A tyrosine on one of the target's helices anchors the site studied here, sharing hydrogen bonds with two loops of a nanobody. The target is the UPF0122 protein GX395_02525 from Bacillota, possibly just one domain of it. All structures and binding effects here are computed estimates that only experiments could confirm.

Target sequence: MDDLARRALRYDFYGSLLTEKQRQYYDLYFQQDLSLGEISELQGISRTAVYDLLKRTDEALLQYEEKLGLVQKYLAGQAVFQELKQKLEALKEKTAVATGDHSGLNTEISDLWQQVGELLQKLEDSW

Starting nanobody: EVQLVESGGGVVQPGGSLRLSCVASRIDLMFVDVAWYRQTPGNQRDWLATIKHNGKTKYADSVKGRFTVSRDNAKNTVYLQMNSLRPEDTALYYCRDDFDGYWGQGTLVTVSS

The predicted pose of the binder on its target:
Amino acid sequence: MDDLARRALRYDFYGSLLTEKQRQYYDLYFQQDLSLGEISELQGISRTAVYDLLKRTDEALLQYEEKLGLVQKYLAGQAVFQELKQKLEALKEKTAVATGDHSGLNTEISDLWQQVGELLQKLEDSW
Amino acid sequence: EVQLVESGGGVVQPGGSLRLSCVASRIDLMFVDVAWYRQTPGNQRDWLATIKHNGKTKYADSVKGRFTVSRDNAKNTVYLQMNSLRPEDTALYYCRDDFDGYWGQGTLVTVSS
């Protein structure tokens, strides 16, 4: 995971802990792609002040992750979900082979796999 | 004072490749956009490419497909990979940030047989 991706995840998890001003500047720079100069003119402060605020905000996000570890936990959980998805897909394939062409049973098994997939997606989305 | 230092220039034959480096020592490149320019004697500096803080890149039409800009934040460095070089690419090459915008000495690229 590169630094930009990890920064985006930290902001996703901890952005609500920032002040409104911190979020506003971070969004202007990282989501709206305004330059330091454009933000400086818009907000009426120096480029140095904009740079310092952005850097200190990013440092705060890093400290939240150091203390809370939610990004690390999320990434570890995603790896487990991906492995579980792979194992369930393999099991689905083996179940289809074992049941053969029993159409009523295949429909019931197919419905169960649909439900399992939906539950797994729901669990992954809860993060 | 100078925030960015260019290096990696040299003499290369047409069709050859070079990789230029832009190293920062006093500013964190994660929080700035960096652009590459080149200049021939008697002319204005021409914009070539920009890499933004979010990783998006833009290129001038004259170099699109031949030049690639990239960044390595761990080394606080931006690179310009120049491929399929032509004699008209001979110039002094500069990198510039959007923080204070100073021009350095540049690095000379000469494309000749």
């Amino acid at each position: 995971m590169d630094d930009l991706a990890r920064r985006a995840l930290r902001y996703d998890f901890y952005g609500s802990l920032l002040t409104e001003k911190q979020r506003q500047y971070y969004d202007l720079y990282f989501q709206q792609d305004l330059s330091l100069g454009e933000i400086s003119e818009l907000q009426g402060i120096s480029r140095t002040a904009v740079y310092d605020l952005l850097k200190r905000t990013d440092e705060a996000l890093l400290q939240y992750e150091e203390k809370l570890g939610l990004v690390q936990k999320y990434l570890a959980g995603q790896a487990v979900f991906q492995e579980l998805k792979q194992k369930l897909e393999a099991l689905k394939e083996k179940t289809a082979v074992a049941t053969g062409d029993h159409s009523g049973l295949n429909t019931e098994i197919s419905d169960l796999w649909q439900q399992v997939g939906e539950l797994l997606q729901k669990l992954e989305d809860s993060w | 004072e100078v925030q960015l230092v260019e290096s990696g220039g040299g003499v290369v034959q047409p069709g050859g490749s070079l990789r230029l480096s832009c190293v920062a020592s006093r500013i964190d490149l994660m929080f700035v956009d960096v652009a590459w320019y080149r200049q021939t004697p008697g002319n204005q500096r021409d914009w070539l490419a920009t890499i933004k803080h979010n990783g998006k890149t833009k290129y001038a039409d004259s170099v699109k497909g031949r030049f690639t800009v990239s960044r390595d934040n761990a080394k606080n460095t931006v690179y310009l990979q120049m491929n399929s070089l032509r004699p008209e690419d001979t110039a002094l090459y500069y990198c510039r940030d959007d923080f204070d915008g100073y021009w350095g000495q540049g690095t000379l690229v000469t494309v000749s047989s």

Residues are numbered sequentially along each chain, not by an antibody scheme. The tyrosine is the target's Y29, which meets the nanobody's CDR1 and CDR2 loops. CDR2 also reaches the target's loop residue D33, while CDR1 and CDR3 both contact its helical Y51. Each variant is compared with the parent, the best design up to that point.

## M30H

The nanobody's M30, in CDR1, only grazes the target's D58. What happens when it becomes histidine?

The variant ranks lower and is dropped. H30 rests against the target's R7, but a rigid, polar ring may suit this spot less well than flexible methionine.

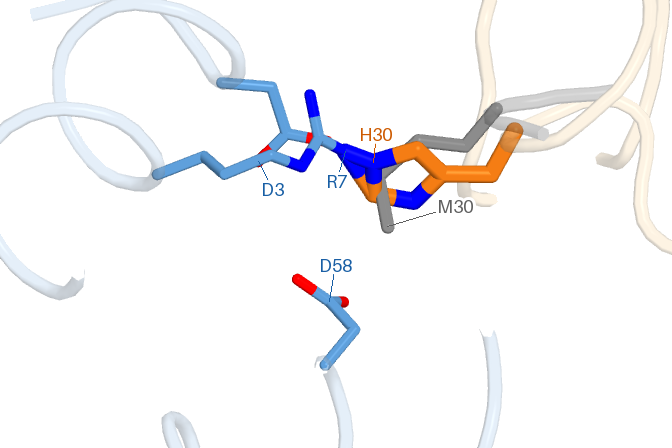
M30H near the target's D3, R7 and D58, with the old side chain gray, the new one orange and target residues blue. Here and below, any dashes link polar atoms that lie close in one sampled model; the description keeps to bonds found in a majority of the models.

## D28F

In CDR1, D28 hydrogen-bonds through its backbone to the target's Y51. How does phenylalanine fare here?

Binding is predicted to weaken, and D28 stays. The variant cannot be placed on the target with confidence, so its contacts are unknown. Losing a negative charge near the target's K55 may contribute.

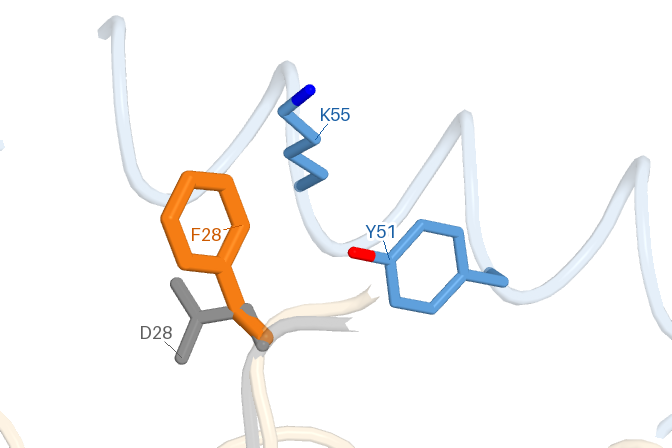
D28F beside the target's Y51 and K55.

## K52R

K52, in CDR2, lies against the target's D33 and hydrogen-bonds to its backbone. What does a swap to arginine do?

The ranking hardly moves, so the parent keeps lysine. R52 makes the same hydrogen bond without the packing, which suggests that either long, positive side chain can serve.

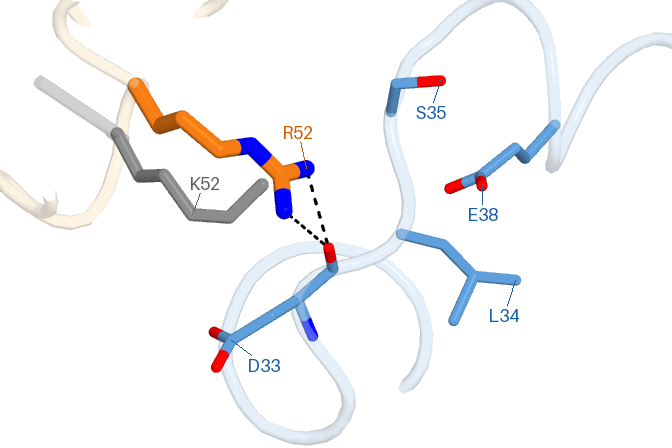
K52R with the target's D33, L34, S35 and E38.

## D98M

CDR3's D98 only brushes the target's S35, L36 and R47. What follows from putting methionine there?

This variant is predicted to bind more weakly and is set aside. Its position on the target is uncertain. The aspartate may offer a useful charge near the target's R47, or help shape its own loop.

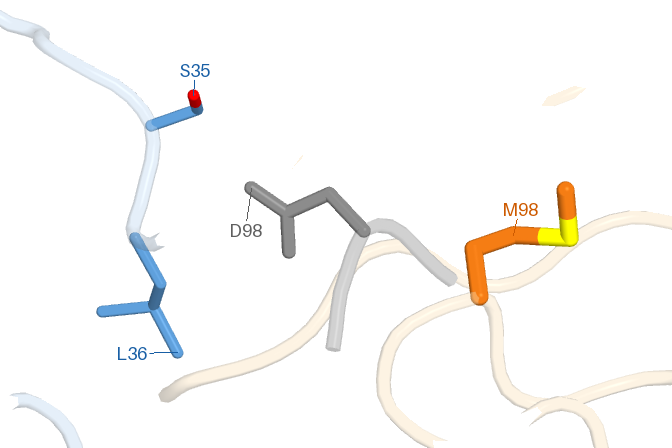
D98M next to the target's S35 and L36.

## M30I

The parent still has M30, with its faint contact to the target's D58. How does isoleucine compare?

It ranks higher, and M30I is carried forward. The backbone of I30 now hydrogen-bonds to the target's Y29, and the nanobody's N54 settles against the target's D33. Isoleucine branches at the beta carbon, right next to the backbone, which may hold CDR1 in a shape that favors the new bond.

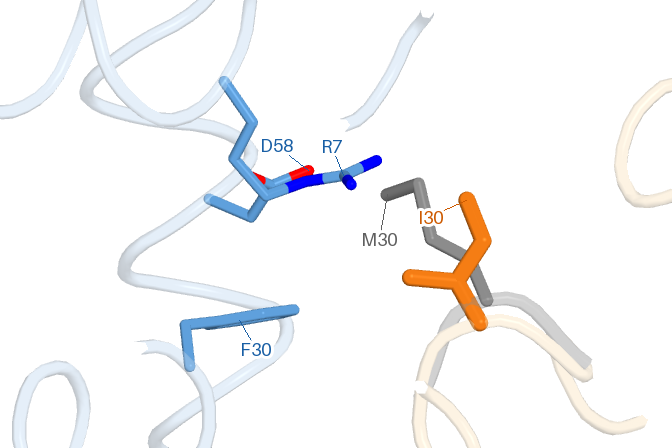
M30I among the target's R7, F30 and D58.

## I30K

The nanobody's I30 makes a backbone hydrogen bond to the target's Y29. What is the effect of lysine in its place?

The mutation is predicted to weaken binding, so I30 remains. K30 forms a salt bridge with the target's D58, and the nanobody's H53 gains packing on the target's F30. However, the bond from position 30 to Y29 disappears, as does the packing of the nanobody's N54 on D33. An exposed salt bridge, competing with water, probably cannot repay those losses.

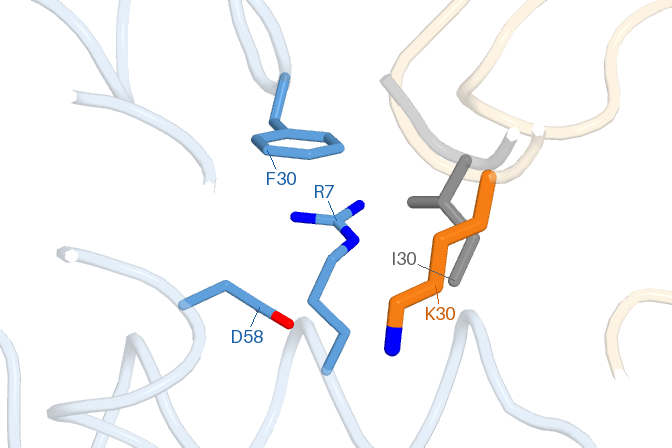
I30K with the target's R7, F30 and D58.

## H53D

H53, in CDR2, hydrogen-bonds to both the backbone and the side chain of the target's Y29, and packs against Y29 and D33. Where does aspartate rank?

Far lower, and the parent is unchanged. No reliable binding arrangement emerges. Aspartate removes the ring and brings a negative charge close to the target's D33, both plausible costs.

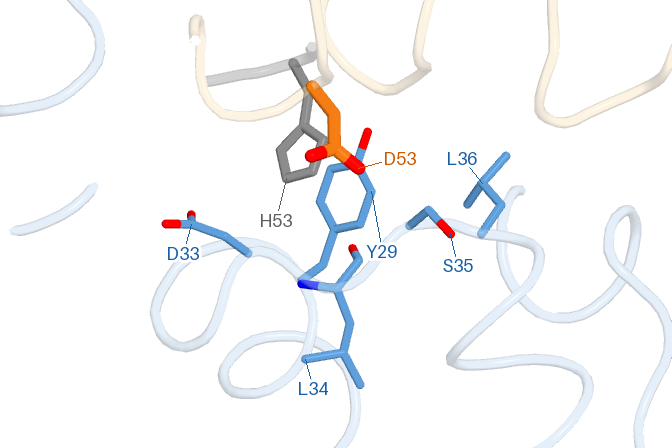
H53D, laid onto the parent's pose, with the target's Y29, D33, L34, S35 and L36.

## D28R

The nanobody's D28 still has its backbone bond to the target's Y51. What does reversing the charge with arginine do?

Weaker binding is predicted, and the mutation is discarded. R28 keeps the backbone bond, so the contacts do not explain the drop. As with phenylalanine, the missing negative charge near the target's K55 could matter.

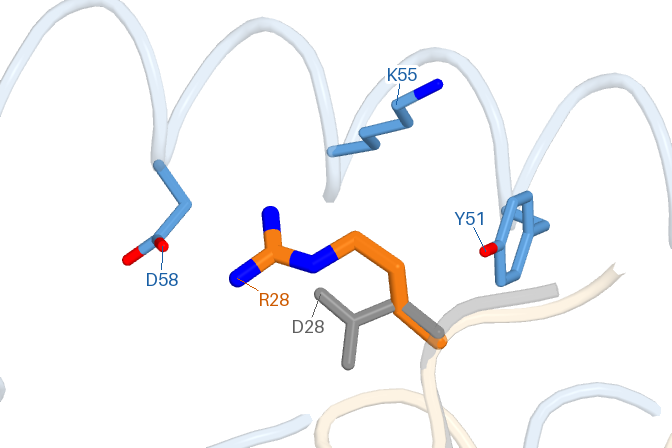
D28R near the target's Y51, K55 and D58.

## H53V

The ring of the nanobody's H53 sits against the target's Y29 and D33, hydrogen-bonding to the tyrosine. How does small, nonpolar valine fare?

The variant is predicted to bind much more weakly, so H53 is retained. Again the complex cannot be modelled with confidence. Since valine is uncharged, repulsion cannot explain both results at this position, and histidine's combination of a flat ring and hydrogen bonding is the likelier requirement.

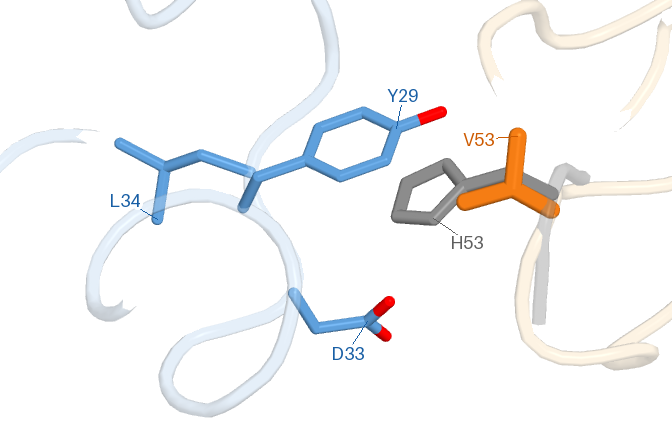
H53V beside the target's Y29, D33 and L34.

## N54K

N54, in CDR2, hydrogen-bonds to the target's D33 and packs against it. What changes with lysine?

The mutation is predicted to strengthen binding and joins M30I in the parent. K54 hydrogen-bonds to the backbone of the target's F30 and lies along F30 and D33. The nanobody's K52 gains packing on D33, and its H53 gains a hydrogen bond to that residue. Lysine's reach probably helps, as may a positive charge near an acidic residue, although no salt bridge is modelled for K54.

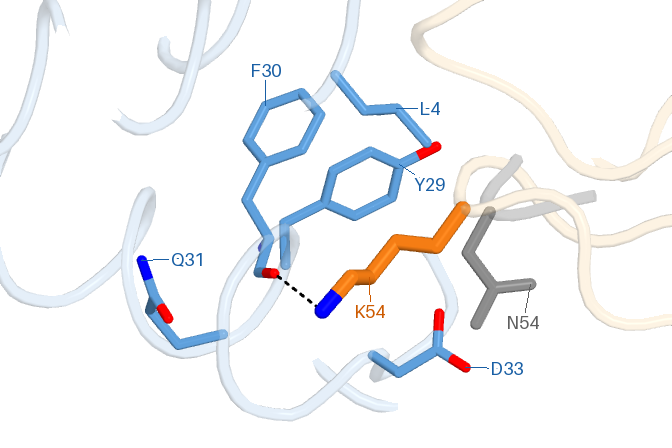
N54K with the target's L4, Y29, F30, Q31 and D33.

## F99T

CDR3's F99 nestles among the target's L36, R47, T48 and Y51. What happens with threonine?

The variant ranks lower, and F99 stays. T99 reaches only Y51. The nanobody's D98 and D100 pick up packing on the target's L36 and R47, respectively, but its I30 loses contact with the target's Y29 and F30, and its K54 comes away from D33. A small side chain seems to leave this patch underfilled and unsettle the other loops.

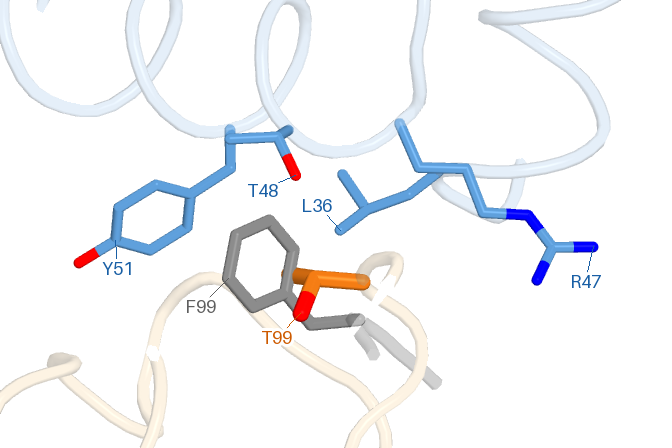
F99T among the target's L36, R47, T48 and Y51.

## D98G

In the current parent, the backbone of D98 hydrogen-bonds to the target's R47. What if glycine takes its place?

Predicted binding weakens sharply, and the variant is dropped. G98 keeps the backbone bond, and the nanobody's I30 loses its packing on the target's F30, too little to explain so large a fall. Like methionine, glycine lacks the negative charge, and it may also make CDR3 too flexible.

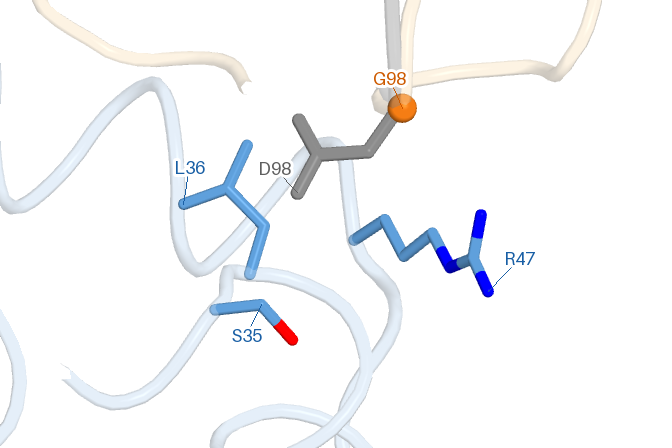
D98G near the target's S35, L36 and R47.

## I30V

The nanobody's I30 now packs against the target's L4, R7 and F30, alongside its backbone bond to Y29. How does valine, one carbon smaller, compare?

The two rank about equally, and isoleucine is kept. V30 gives up L4 but holds R7, F30 and the bond to Y29. Valine is also beta-branched, supporting the idea that this shape matters more than reaching L4.

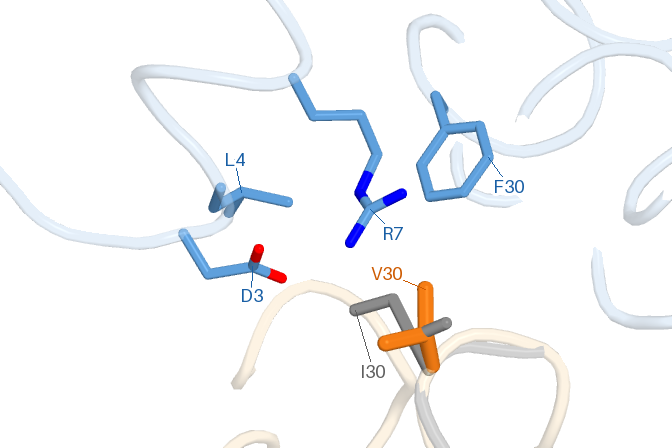
I30V with the target's D3, L4, R7 and F30.

## I30Y

The same I30 touches the target's L4, R7 and F30 and bonds to Y29. What does a tyrosine ring do here?

I30Y is predicted to weaken binding and is not adopted. The ring packs against the same target residues, but the backbone bond to Y29 is gone. Covering the patch is apparently not enough if the backbone cannot make that bond.

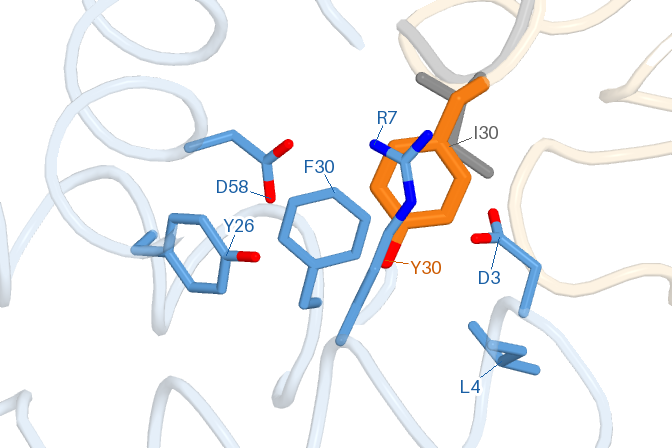
I30Y amid the target's D3, L4, R7, Y26, F30 and D58.

## F99Y

The nanobody's F99 contacts the target's L36, R47, T48 and Y51. What is the effect of adding a hydroxyl to its ring?

Predicted binding is essentially unchanged, so the parent keeps phenylalanine. Y99 retains L36, T48 and Y51, though not R47. Set beside the threonine result, this suggests that the aromatic ring does the work.

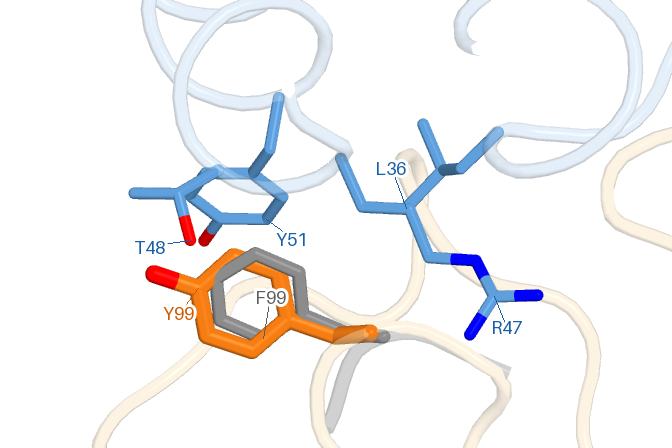
F99Y against the target's L36, R47, T48 and Y51.

## F31R

F31, in CDR1, packs against the target's F30, Y51, L54, K55 and D58, while its backbone hydrogen-bonds to Y29. How does arginine fare in this position?

It ranks far lower, and F31 remains. The modelling finds no dependable placement for the variant. Although arginine could in principle pair with the target's D58, it probably fits poorly where a nonpolar ring lies among aromatic and aliphatic groups, with the positive K55 close by.

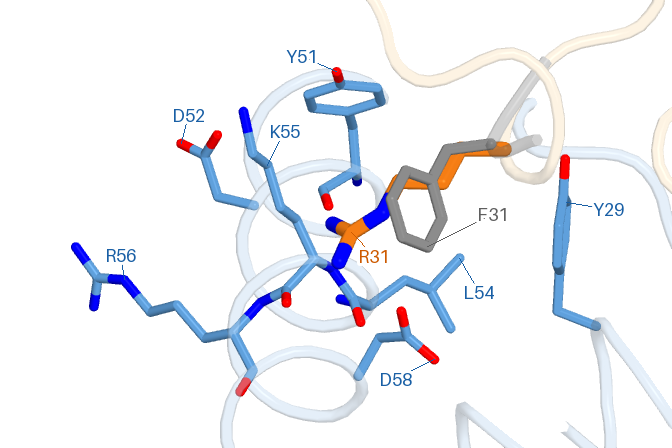
F31R, laid onto the parent's pose, with the target's Y29, Y51, D52, L54, K55, R56 and D58.

## I30L

The nanobody's I30 engages the target's L4, R7, F30 and Y29. Where does its isomer leucine rank?

Leucine ranks lower and is set aside. L30 still packs on R7 and F30, but loses L4 and the backbone bond to Y29. It branches one carbon farther from the backbone, so the comparison points to shape over hydrophobicity alone. Of the residues tried here, only beta-branched isoleucine and valine show that bond.

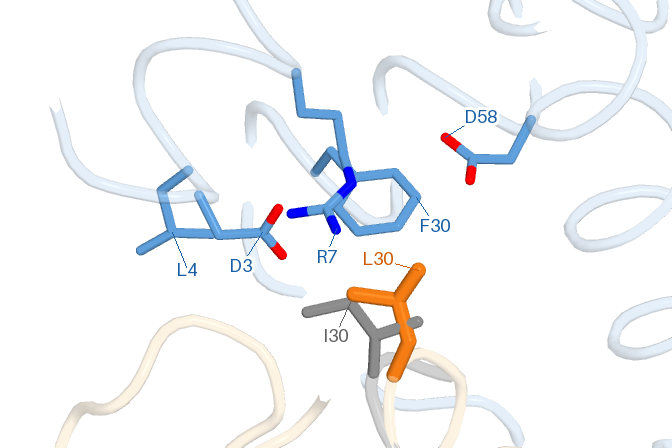
I30L near the target's D3, L4, R7, F30 and D58.

## D28N

The nanobody's D28 contacts the target's Y51 through a backbone hydrogen bond. What happens with asparagine, similar in shape but neutral?

The variant is predicted to bind more weakly, so D28 stays. N28 preserves the bond, leaving no change in contacts to explain the result. Every replacement tried here removes the negative charge, which may attract the target's K55 from a distance or steady CDR1.

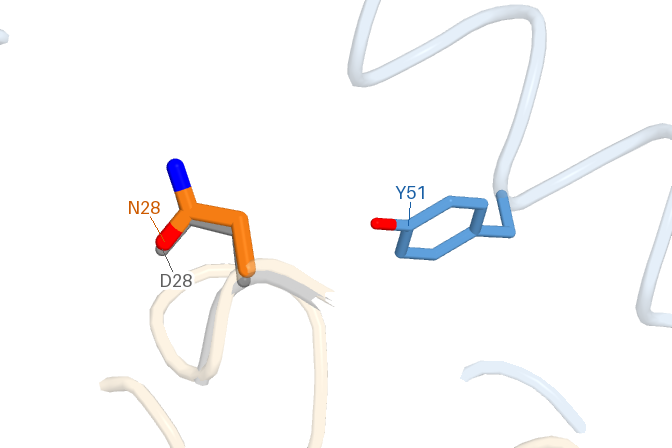
D28N beside the target's Y51.

## V32L

V32, in CDR1, packs against the target's Y51 and makes a backbone hydrogen bond to Y29. What does the larger leucine do?

It is predicted to strengthen binding, and the variant becomes the parent. L32 keeps the bond to Y29 but no longer packs on Y51, and the nanobody's D28 loses its own bond to Y51. The contacts do not account for the gain, though leucine may seat the loop better.

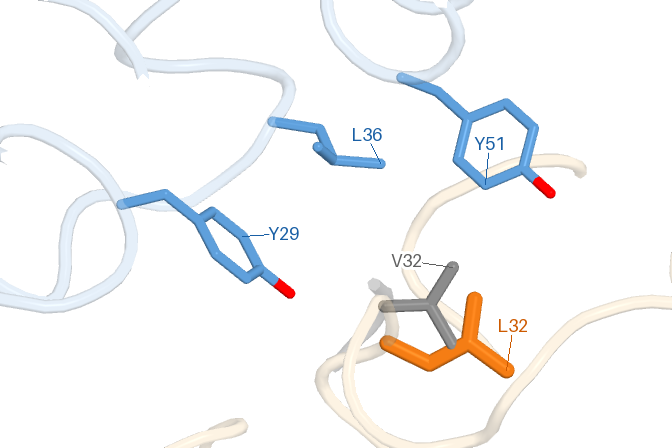
V32L with the target's Y29, L36 and Y51.

## The resulting design

The best design combines M30I, V32L and N54K. It ranks far higher than the starting nanobody, and its interface is predicted with confidence.

Final sequence: EVQLVESGGGVVQPGGSLRLSCVASRIDLIFLDVAWYRQTPGNQRDWLATIKHKGKTKYADSVKGRFTVSRDNAKNTVYLQMNSLRPEDTALYYCRDDFDGYWGQGTLVTVSS

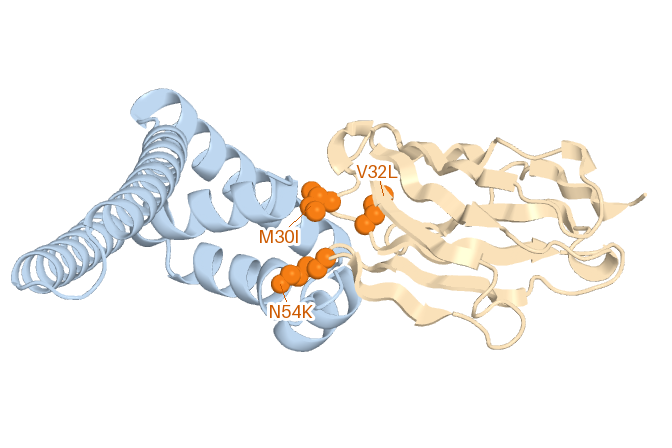
The whole final complex, with the target pale blue, the nanobody pale orange and the side chains that differ from the start as orange spheres.

## What this target wants from a binder

The predictions favor a CDR1 whose backbone hydrogen-bonds to the target's Y29 from positions 30, 31 and 32. That goes with beta-branched isoleucine or valine at 30, phenylalanine at 31 against the target's Y51, L54, K55 and D58, and leucine over valine at 32.

In CDR2, they favor lysine or arginine at 52, histidine at 53 and lysine at 54, gathered around the target's Y29, F30 and D33. In CDR3, position 99 does best with phenylalanine or tyrosine over the target's L36, T48 and Y51. The nanobody's D28 and D98 outrank every replacement tried, despite their sparse contacts.

The predictions argue against replacing those aspartates, giving up the rings at 31, 53 or 99, or using a side chain at 30 that costs the backbone bond to the target's Y29, even in exchange for a salt bridge.